# Nanobody replacements against a Helicobacter HP0268 domain

The target is an HP0268 domain-containing protein from an unclassified Helicobacter.

Target sequence, possibly one domain of the protein: MDLKLAKMDLKQDCKISSLADILKIANEHKRGKIFYLDKDNSEKDLKKAISTFTSKGKTCFLREIKYGLDEKDYIYELHLL

Starting nanobody, numbered sequentially along the chain: QVQLVESGGGLVQAGGSLRLSCVVSGSISDSDNYGWYRQAPGKQRELVAAIFSADFPLYVDSVKGRFTISKDNAKKTVYLQMNSLKPEDTADYFCNLWDSRDPSDNVWGQGTQVTVSS

Structure prediction before any mutation:
Amino acid sequence: MDLKLAKMDLKQDCKISSLADILKIANEHKRGKIFYLDKDNSEKDLKKAISTFTSKGKTCFLREIKYGLDEKDYIYELHLL
Amino acid sequence: QVQLVESGGGLVQAGGSLRLSCVVSGSISDSDNYGWYRQAPGKQRELVAAIFSADFPLYVDSVKGRFTISKDNAKKTVYLQMNSLKPEDTADYFCNLWDSRDPSDNVWGQGTQVTVSS
């Protein structure tokens, strides 16, 4: 499955990353790695991704990070340890 | 207590550049995020750019390619480099700091005025 990465430009299309690619990058960082994900990842997909990373020995923290003054203005912060 | 002080505003002709600074005093967290916001006369305050704790920047469409947000952890300072300024960029510019773990714990600066003449 794939996850949508956060956009540096709010009007552009999201880049996509596989769980395998995310895990590969996370494994290169012994002290942990933060990934920023777009808000348009479904709750179901996020839960499945976390379950997959946990099964590979990662500790996962997922948070909504609001950046705007509107309730809809957020991204996800995924921290893999 | 954390305090934010903005500086670097002023009067500039269209096409010009300014660099805004937001100096942070007090204790800060590695999970702190920063944003630049602006408010033009008669308008609501709006996001311009944000930089998240792991150095990921985010820009609104109207400033993409012209503005760059950055931070210097050693100086506890967040910058907004504004190039190719337009009259519509005229506003009060505000810095905000918030923690990923407690979004209700945020701090605003007092603002710095940017005026772009045609």

All structures and changes in binding here are predictions, not measurements.

1. The first trial is F56L, made in the starting design, which is the parent sequence until a variant outperforms it. The binder's Phe56, in CDR2, rests against target Ala6, Lys7, Met8 and Tyr36. Predicted affinity after F56L stands far below that of the parent sequence. The variant has no reliable bound arrangement, so its contacts cannot be read. Leucine is still hydrophobic, but it probably lacks the broad, flat face needed to span the target's loop and the neighbouring strand.

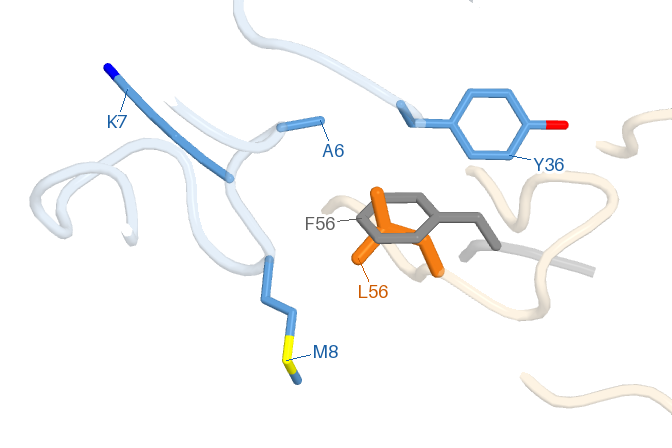
F56L beside target Ala6, Lys7, Met8 and Tyr36, with the old side chain in gray, the new one in orange and target residues in blue. These views use one predicted model apiece and draw its polar contacts as dashes; a bond that most other predictions lack is treated as absent in the text.

2. Next comes F52W+S53K+S100V. In CDR2, Phe52 lies among target Tyr36, Ile65, Tyr67 and Ile75, while Ser53 only grazes target Tyr36 and Glu77. In CDR3, Ser100 hydrogen-bonds to that glutamate. When these replacements are introduced, the modelled complex is much weaker, and its geometry is uncertain. Tryptophan may crowd the hydrophobic site, and valine has no hydroxyl to offer Glu77, but the three effects cannot be separated.

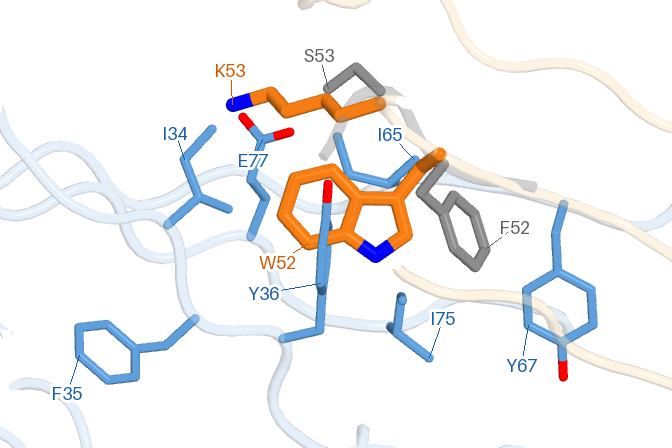
F52W and S53K, superimposed on the parent's pose, near target Tyr36, Ile65, Tyr67, Ile75 and Glu77.

3. F52L+S53P+S100L alters the same binder positions: the ring in the hydrophobic site, the serine beside it, and the serine bonded to target Glu77. Against the parent sequence, this combination likely loses on binding by a wide margin. No dependable placement emerges. Leucine at 52 offers less surface, proline constrains the CDR2 backbone, and leucine at 100 gives up the hydrogen bond. Any of these could contribute.

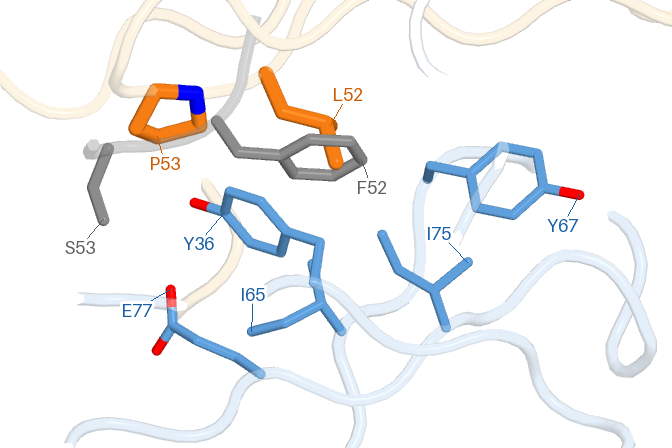
F52L and S53P with target Tyr36, Ile65, Tyr67, Ile75 and Glu77.

4. F52S changes only the binder ring that touches target Tyr36, Ile65, Tyr67 and Ile75. Computed affinity after F52S falls far below the parent's, and the nanobody finds no well-defined position. This time the loss belongs to one residue. A small polar side chain presumably leaves the target's aromatic and aliphatic groups without a packing partner.

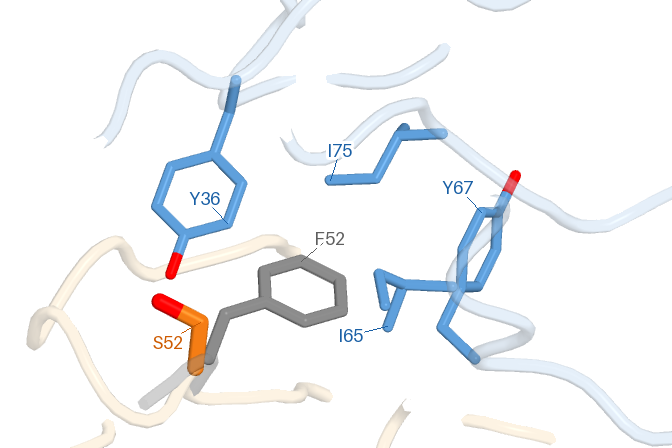
F52S, superimposed on the parent's pose, among target Tyr36, Ile65, Tyr67 and Ile75.

5. F52R+A54R+W98E replaces Phe52 and two other contact residues of the binder. Ala54, in CDR2, sits against target Ile34 and Tyr36 and bonds to Tyr36 through its backbone. Trp98, in CDR3, leans on target Lys66 and Tyr67 and hydrogen-bonds to the Lys66 backbone. With these replacements, the predicted complex is much weaker, with no trustworthy structure. Burying charge costs the loss of surrounding water, which may be the trouble on this largely nonpolar surface, although no single replacement can be blamed.

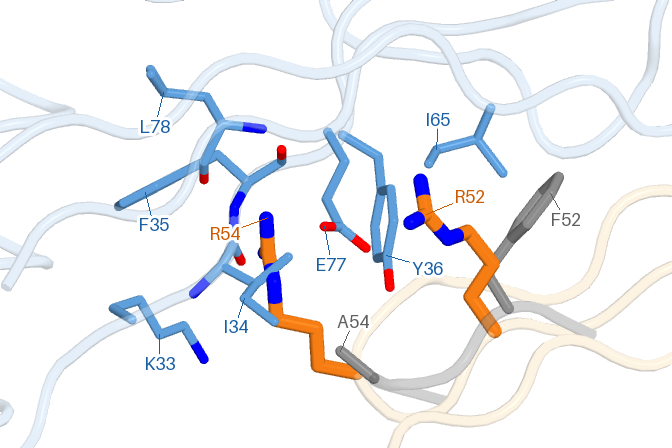
F52R and A54R, superimposed on the parent's pose, near target Ile34, Tyr36, Ile65 and Glu77.

6. W98F exchanges the CDR3 indole, which touches target Lys66 and Tyr67 and bonds to the Lys66 backbone, for a phenyl ring. Against the parent sequence, W98F is predicted to win on binding, and it is carried forward. Phe98 loses the hydrogen bond but keeps both packing partners and adds target Ile65. The binder's Ser100 also shifts, leaving target Glu77 to bond with Arg63 and touch Arg63 and Ile65. The smaller ring may let CDR3 settle more closely onto the strand, outweighing the lost bond.

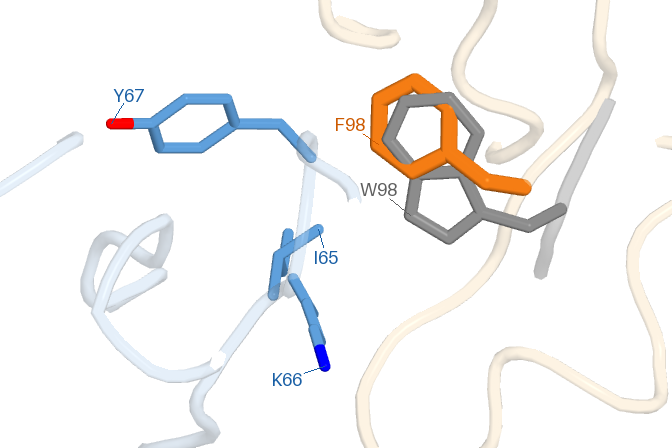
W98F with target Ile65, Lys66 and Tyr67.

7. F52Y adds a hydroxyl to the binder ring surrounded by target Tyr36, Ile65, Tyr67 and Ile75. Expected affinity after F52Y stands far below that of the parent sequence. The binding mode is left unresolved. A plausible reading is that the site has neither room nor a bonding partner for the hydroxyl. Together with F52S, this suggests that it needs both the bulk of phenylalanine and its nonpolar tip.

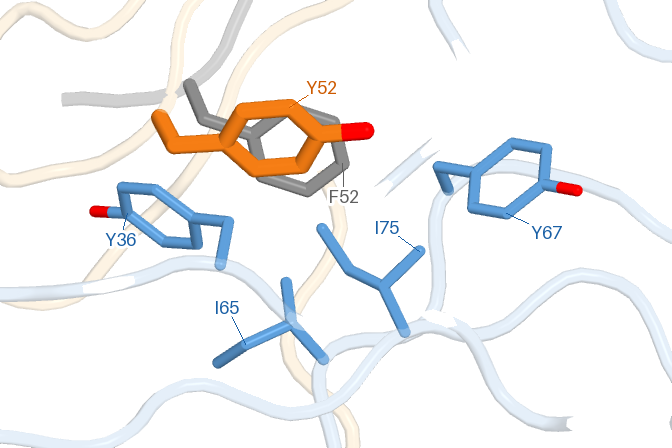
F52Y among target Tyr36, Ile65, Tyr67 and Ile75.

8. Y59H changes a CDR2 residue whose backbone hydrogen-bonds to the backbones of target Met8 and Leu10. When Y59H is introduced, the modelled complex is about as tight as before, and the parent sequence stays. His59 keeps the bond to Met8 but not the one to Leu10. Elsewhere, the binder's Ser100 gains a backbone bond to target Lys66, and its framework Trp108 loses touch with target Leu69. Position 59 works through its main chain, which probably explains the tolerance.

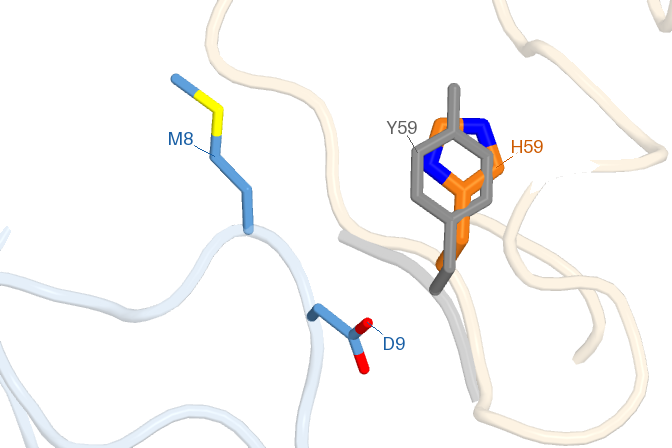
Y59H beside target Met8 and Asp9.

9. L58I+D99N+R101Y spans two binder loops. Leu58, in CDR2, contacts target Leu10 and Tyr67. In CDR3, Asp99 forms a salt bridge with target Arg63, while Arg101 only brushes target Arg63 and Lys66. Against the parent sequence, the combination likely wins on binding, and all three replacements are kept. Ile58 retains leucine's partners, Asn99 makes no lasting contact, and Tyr101 now lies against Arg63, which Ser100 no longer packs against. Trading a positive charge for a ring near two basic target residues could more than repay the lost salt bridge, but no replacement is tested alone.

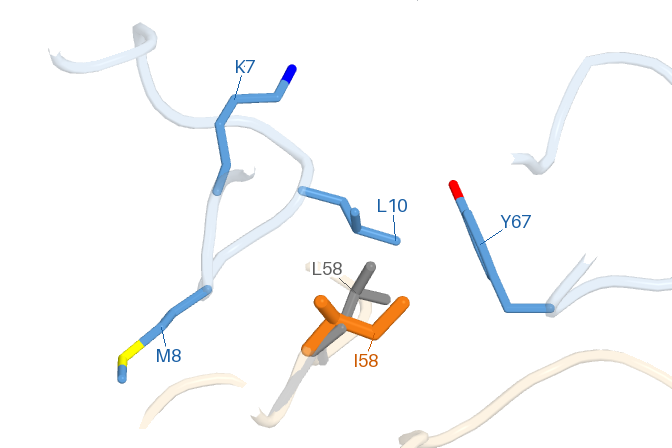
L58I near target Lys7, Met8, Leu10 and Tyr67.

10. Y59F removes the hydroxyl from binder Tyr59, whose backbone again pairs with target Met8 and Leu10. Predicted affinity after Y59F stands roughly level with that of the parent sequence, which is retained. Phe59 preserves the same backbone bonds. As with histidine, the details of the ring seem to matter little.

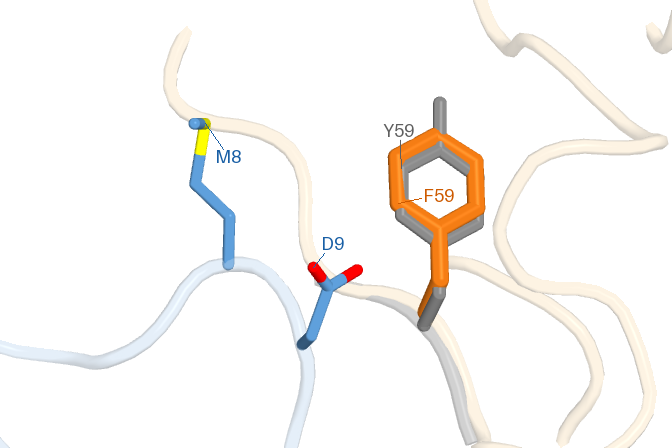
Y59F beside target Met8 and Asp9.

11. A50V enlarges a CDR2 side chain that scarcely reaches target Tyr67. When A50V is introduced, the computed complex is tighter, and this variant becomes the parent sequence. Val50 now packs against Tyr67. The binder's Ser100 also regains its bond to target Glu77, while Phe98 loses contact with target Lys66. Valine's extra methyl groups probably fill a small gap beside the tyrosine ring.

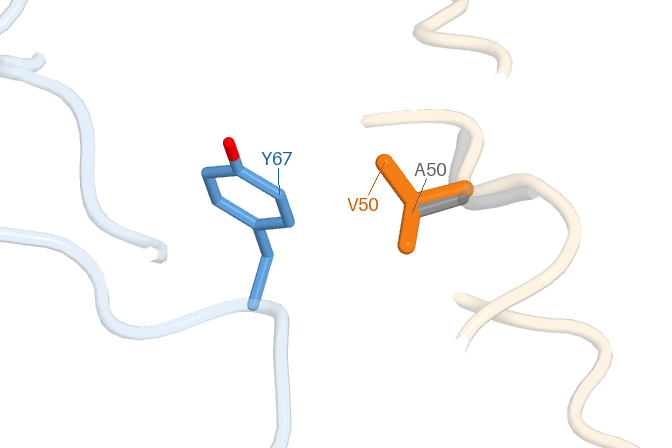
A50V next to target Tyr67.

12. I58R puts a long, charged side chain where the binder's Ile58 meets target Leu10 and Tyr67. Against the parent sequence, I58R is predicted to lose heavily on binding. Yet Arg58 keeps both partners and adds hydrogen bonds to Tyr67 and the backbone of target Lys7. Target Asp9 gains a salt bridge with the binder's Lys64, but also comes close to the like charge of the binder's Asp61. That repulsion and the cost of partly burying arginine may outweigh the new bonds.

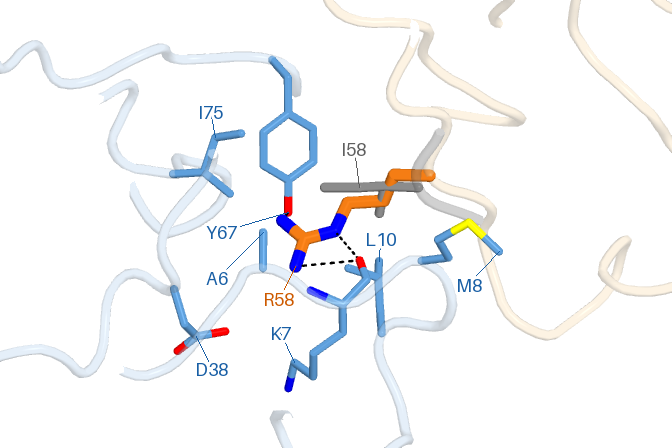
I58R near target Lys7, Met8, Leu10 and Tyr67.

13. A54S adds a hydroxyl to the binder residue that sits against target Ile34 and Tyr36 and bonds to Tyr36 through its backbone. Modelled affinity after A54S lies far below the parent's. Ser54 makes the same contacts, so they do not explain the loss. One possibility is that the hydroxyl sheds water in a nonpolar spot without gaining a partner.

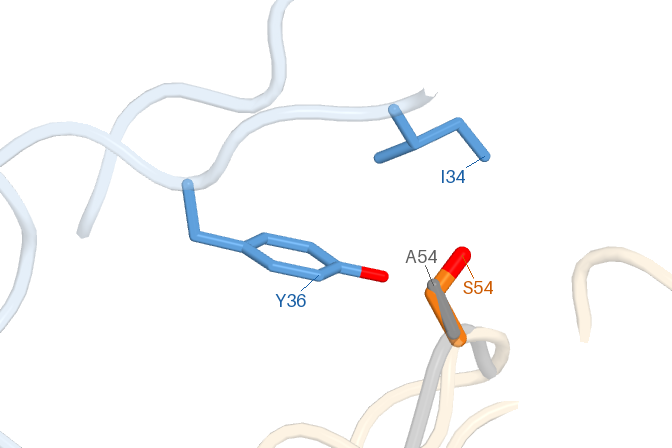
A54S against target Ile34 and Tyr36.

14. P57Y replaces the CDR2 proline that touches target Met8. When P57Y is introduced, the predicted complex is much weaker. Tyr57 still touches Met8, and target Asp9 again pairs with the binder's Lys64 while nearing its Asp61. Proline restricts backbone motion, so it may hold this stretch in shape for binding, a job that tyrosine cannot do.

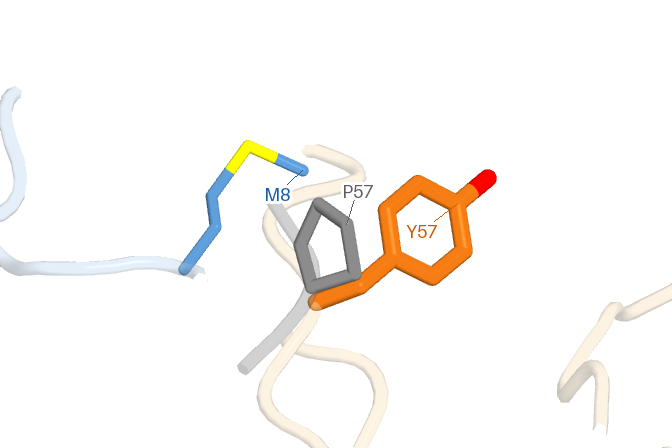
P57Y beside target Met8.

15. N33I+Y59F+S100G changes a residue in each CDR. The binder's Asn33 just reaches target Ile65, Tyr59 bonds backbone to backbone with target Met8, and Ser100 bonds to target Glu77. Against the parent sequence, the set likely loses on binding by a large margin. No reliable complex is obtained. Since Y59F alone made little difference in an earlier parent, suspicion falls on the other two. Glycine removes a hydroxyl and may loosen CDR3, while isoleucine might crowd its neighbours.

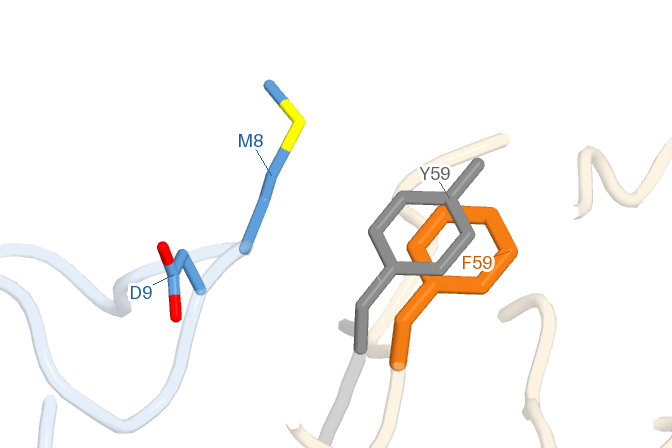
Y59F near target Met8 and Asp9.

16. F52M+S53I+Y59R lies entirely in CDR2. Phe52 fills the site formed by target Tyr36, Ile65, Tyr67 and Ile75, Ser53 skims target Ile34, Tyr36 and Glu77, and Tyr59 bonds to the backbone of target Met8. Expected affinity after these replacements stands far below that of the parent sequence. Met52 reaches only Ile65 and Tyr67, and Ile53 has no stable contact. Arg59 bonds to the backbones of target Met8 and Leu10 and forms a salt bridge with target Asp9. In CDR3, Tyr101 takes over from Ser100 in bonding to Glu77, and Phe98 leaves Ile65. Poorer filling at 52 would fit the earlier trials, though it is not isolated here.

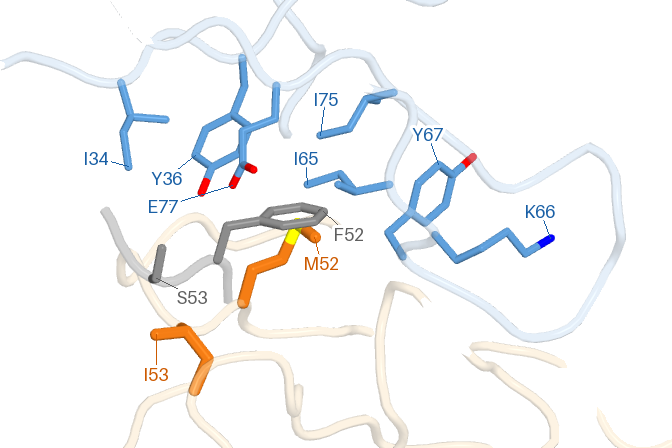
F52M and S53I near target Ile34, Tyr36, Ile65, Tyr67, Ile75 and Glu77.

17. I58Y places a ring where the binder's Ile58 contacts target Leu10 and Tyr67. When I58Y is introduced, the modelled complex is much weaker. Tyr58 keeps those contacts and extends to target Met8 and Asp9, while the binder's Asp61 again approaches Asp9. Like arginine, tyrosine may be too large for this space and may displace the target's loop. Touching more residues need not mean fitting better.

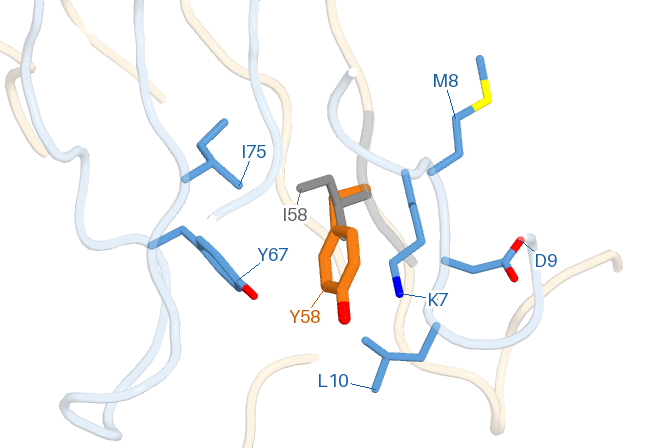
I58Y near target Met8, Asp9, Leu10 and Tyr67.

18. V50I+A54I+F98V resizes three hydrophobic residues of the binder. Val50 touches target Tyr67, Ala54 meets target Ile34 and Tyr36, and Phe98 covers target Ile65 and Tyr67. Against the parent sequence, this combination is predicted to lose badly on binding. Its placement is too uncertain to interpret. The isoleucines may overfill tight spaces while valine leaves a hollow at 98, but their shares are unknown.

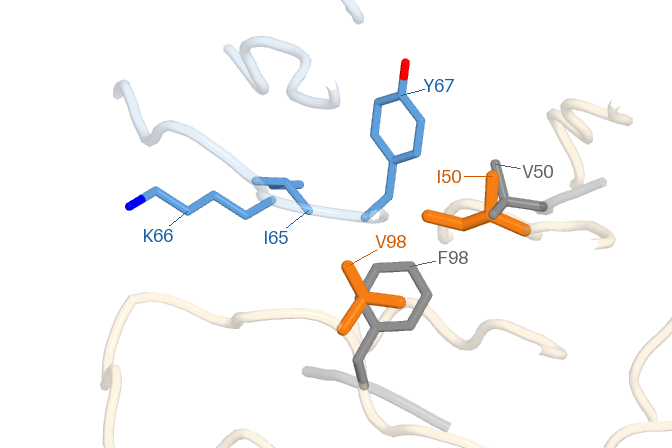
F98V and V50I with target Ile65, Lys66 and Tyr67.

The best design overall is the one reached in trial 11, carrying A50V+L58I+W98F+D99N+R101Y. It is predicted to bind far better than the starting nanobody, and its modelled interface is well defined.

Final sequence: QVQLVESGGGLVQAGGSLRLSCVVSGSISDSDNYGWYRQAPGKQRELVAVIFSADFPIYVDSVKGRFTISKDNAKKTVYLQMNSLKPEDTADYFCNLFNSYDPSDNVWGQGTQVTVSS

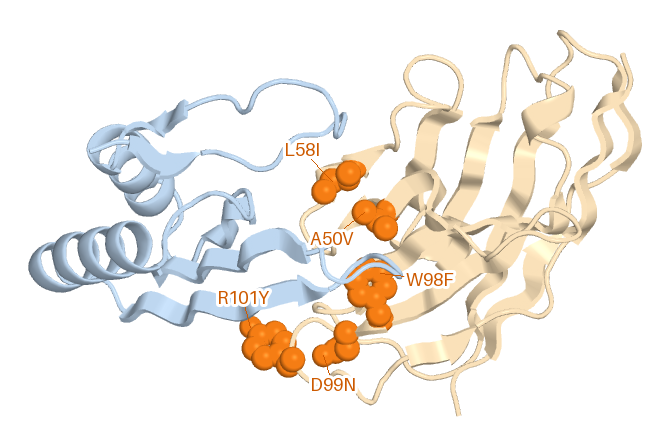
The whole final complex, with the target in pale blue, the binder in pale orange and side chains that differ from the start as orange spheres.

For this target, the predictions favor closely fitted nonpolar side chains around its Tyr36, Ile65 and Tyr67. On the binder, that means phenylalanine at 52, 56 and 98, valine at 50, alanine at 54, and a compact aliphatic residue at 58, with proline at 57. Position 59 supplies backbone bonding to target Met8 and accepts tyrosine, phenylalanine or histidine.

At the edge, the favored design has Ser100 bonded to target Glu77 and Tyr101 against target Arg63, although neither is tested alone. Framework Tyr37, Arg45, Leu47 and Trp108 hold the target's Tyr67 to Leu69 loop and are never varied.

The predictions argue against adding a hydroxyl at 52 or 54, shrinking the rings at 52 or 56, giving up the proline at 57, and putting a long or bulky side chain at 58. They also caution against bringing the binder's Asp61 close to target Asp9, and against assuming that extra hydrogen bonds will make up for a poorer fit.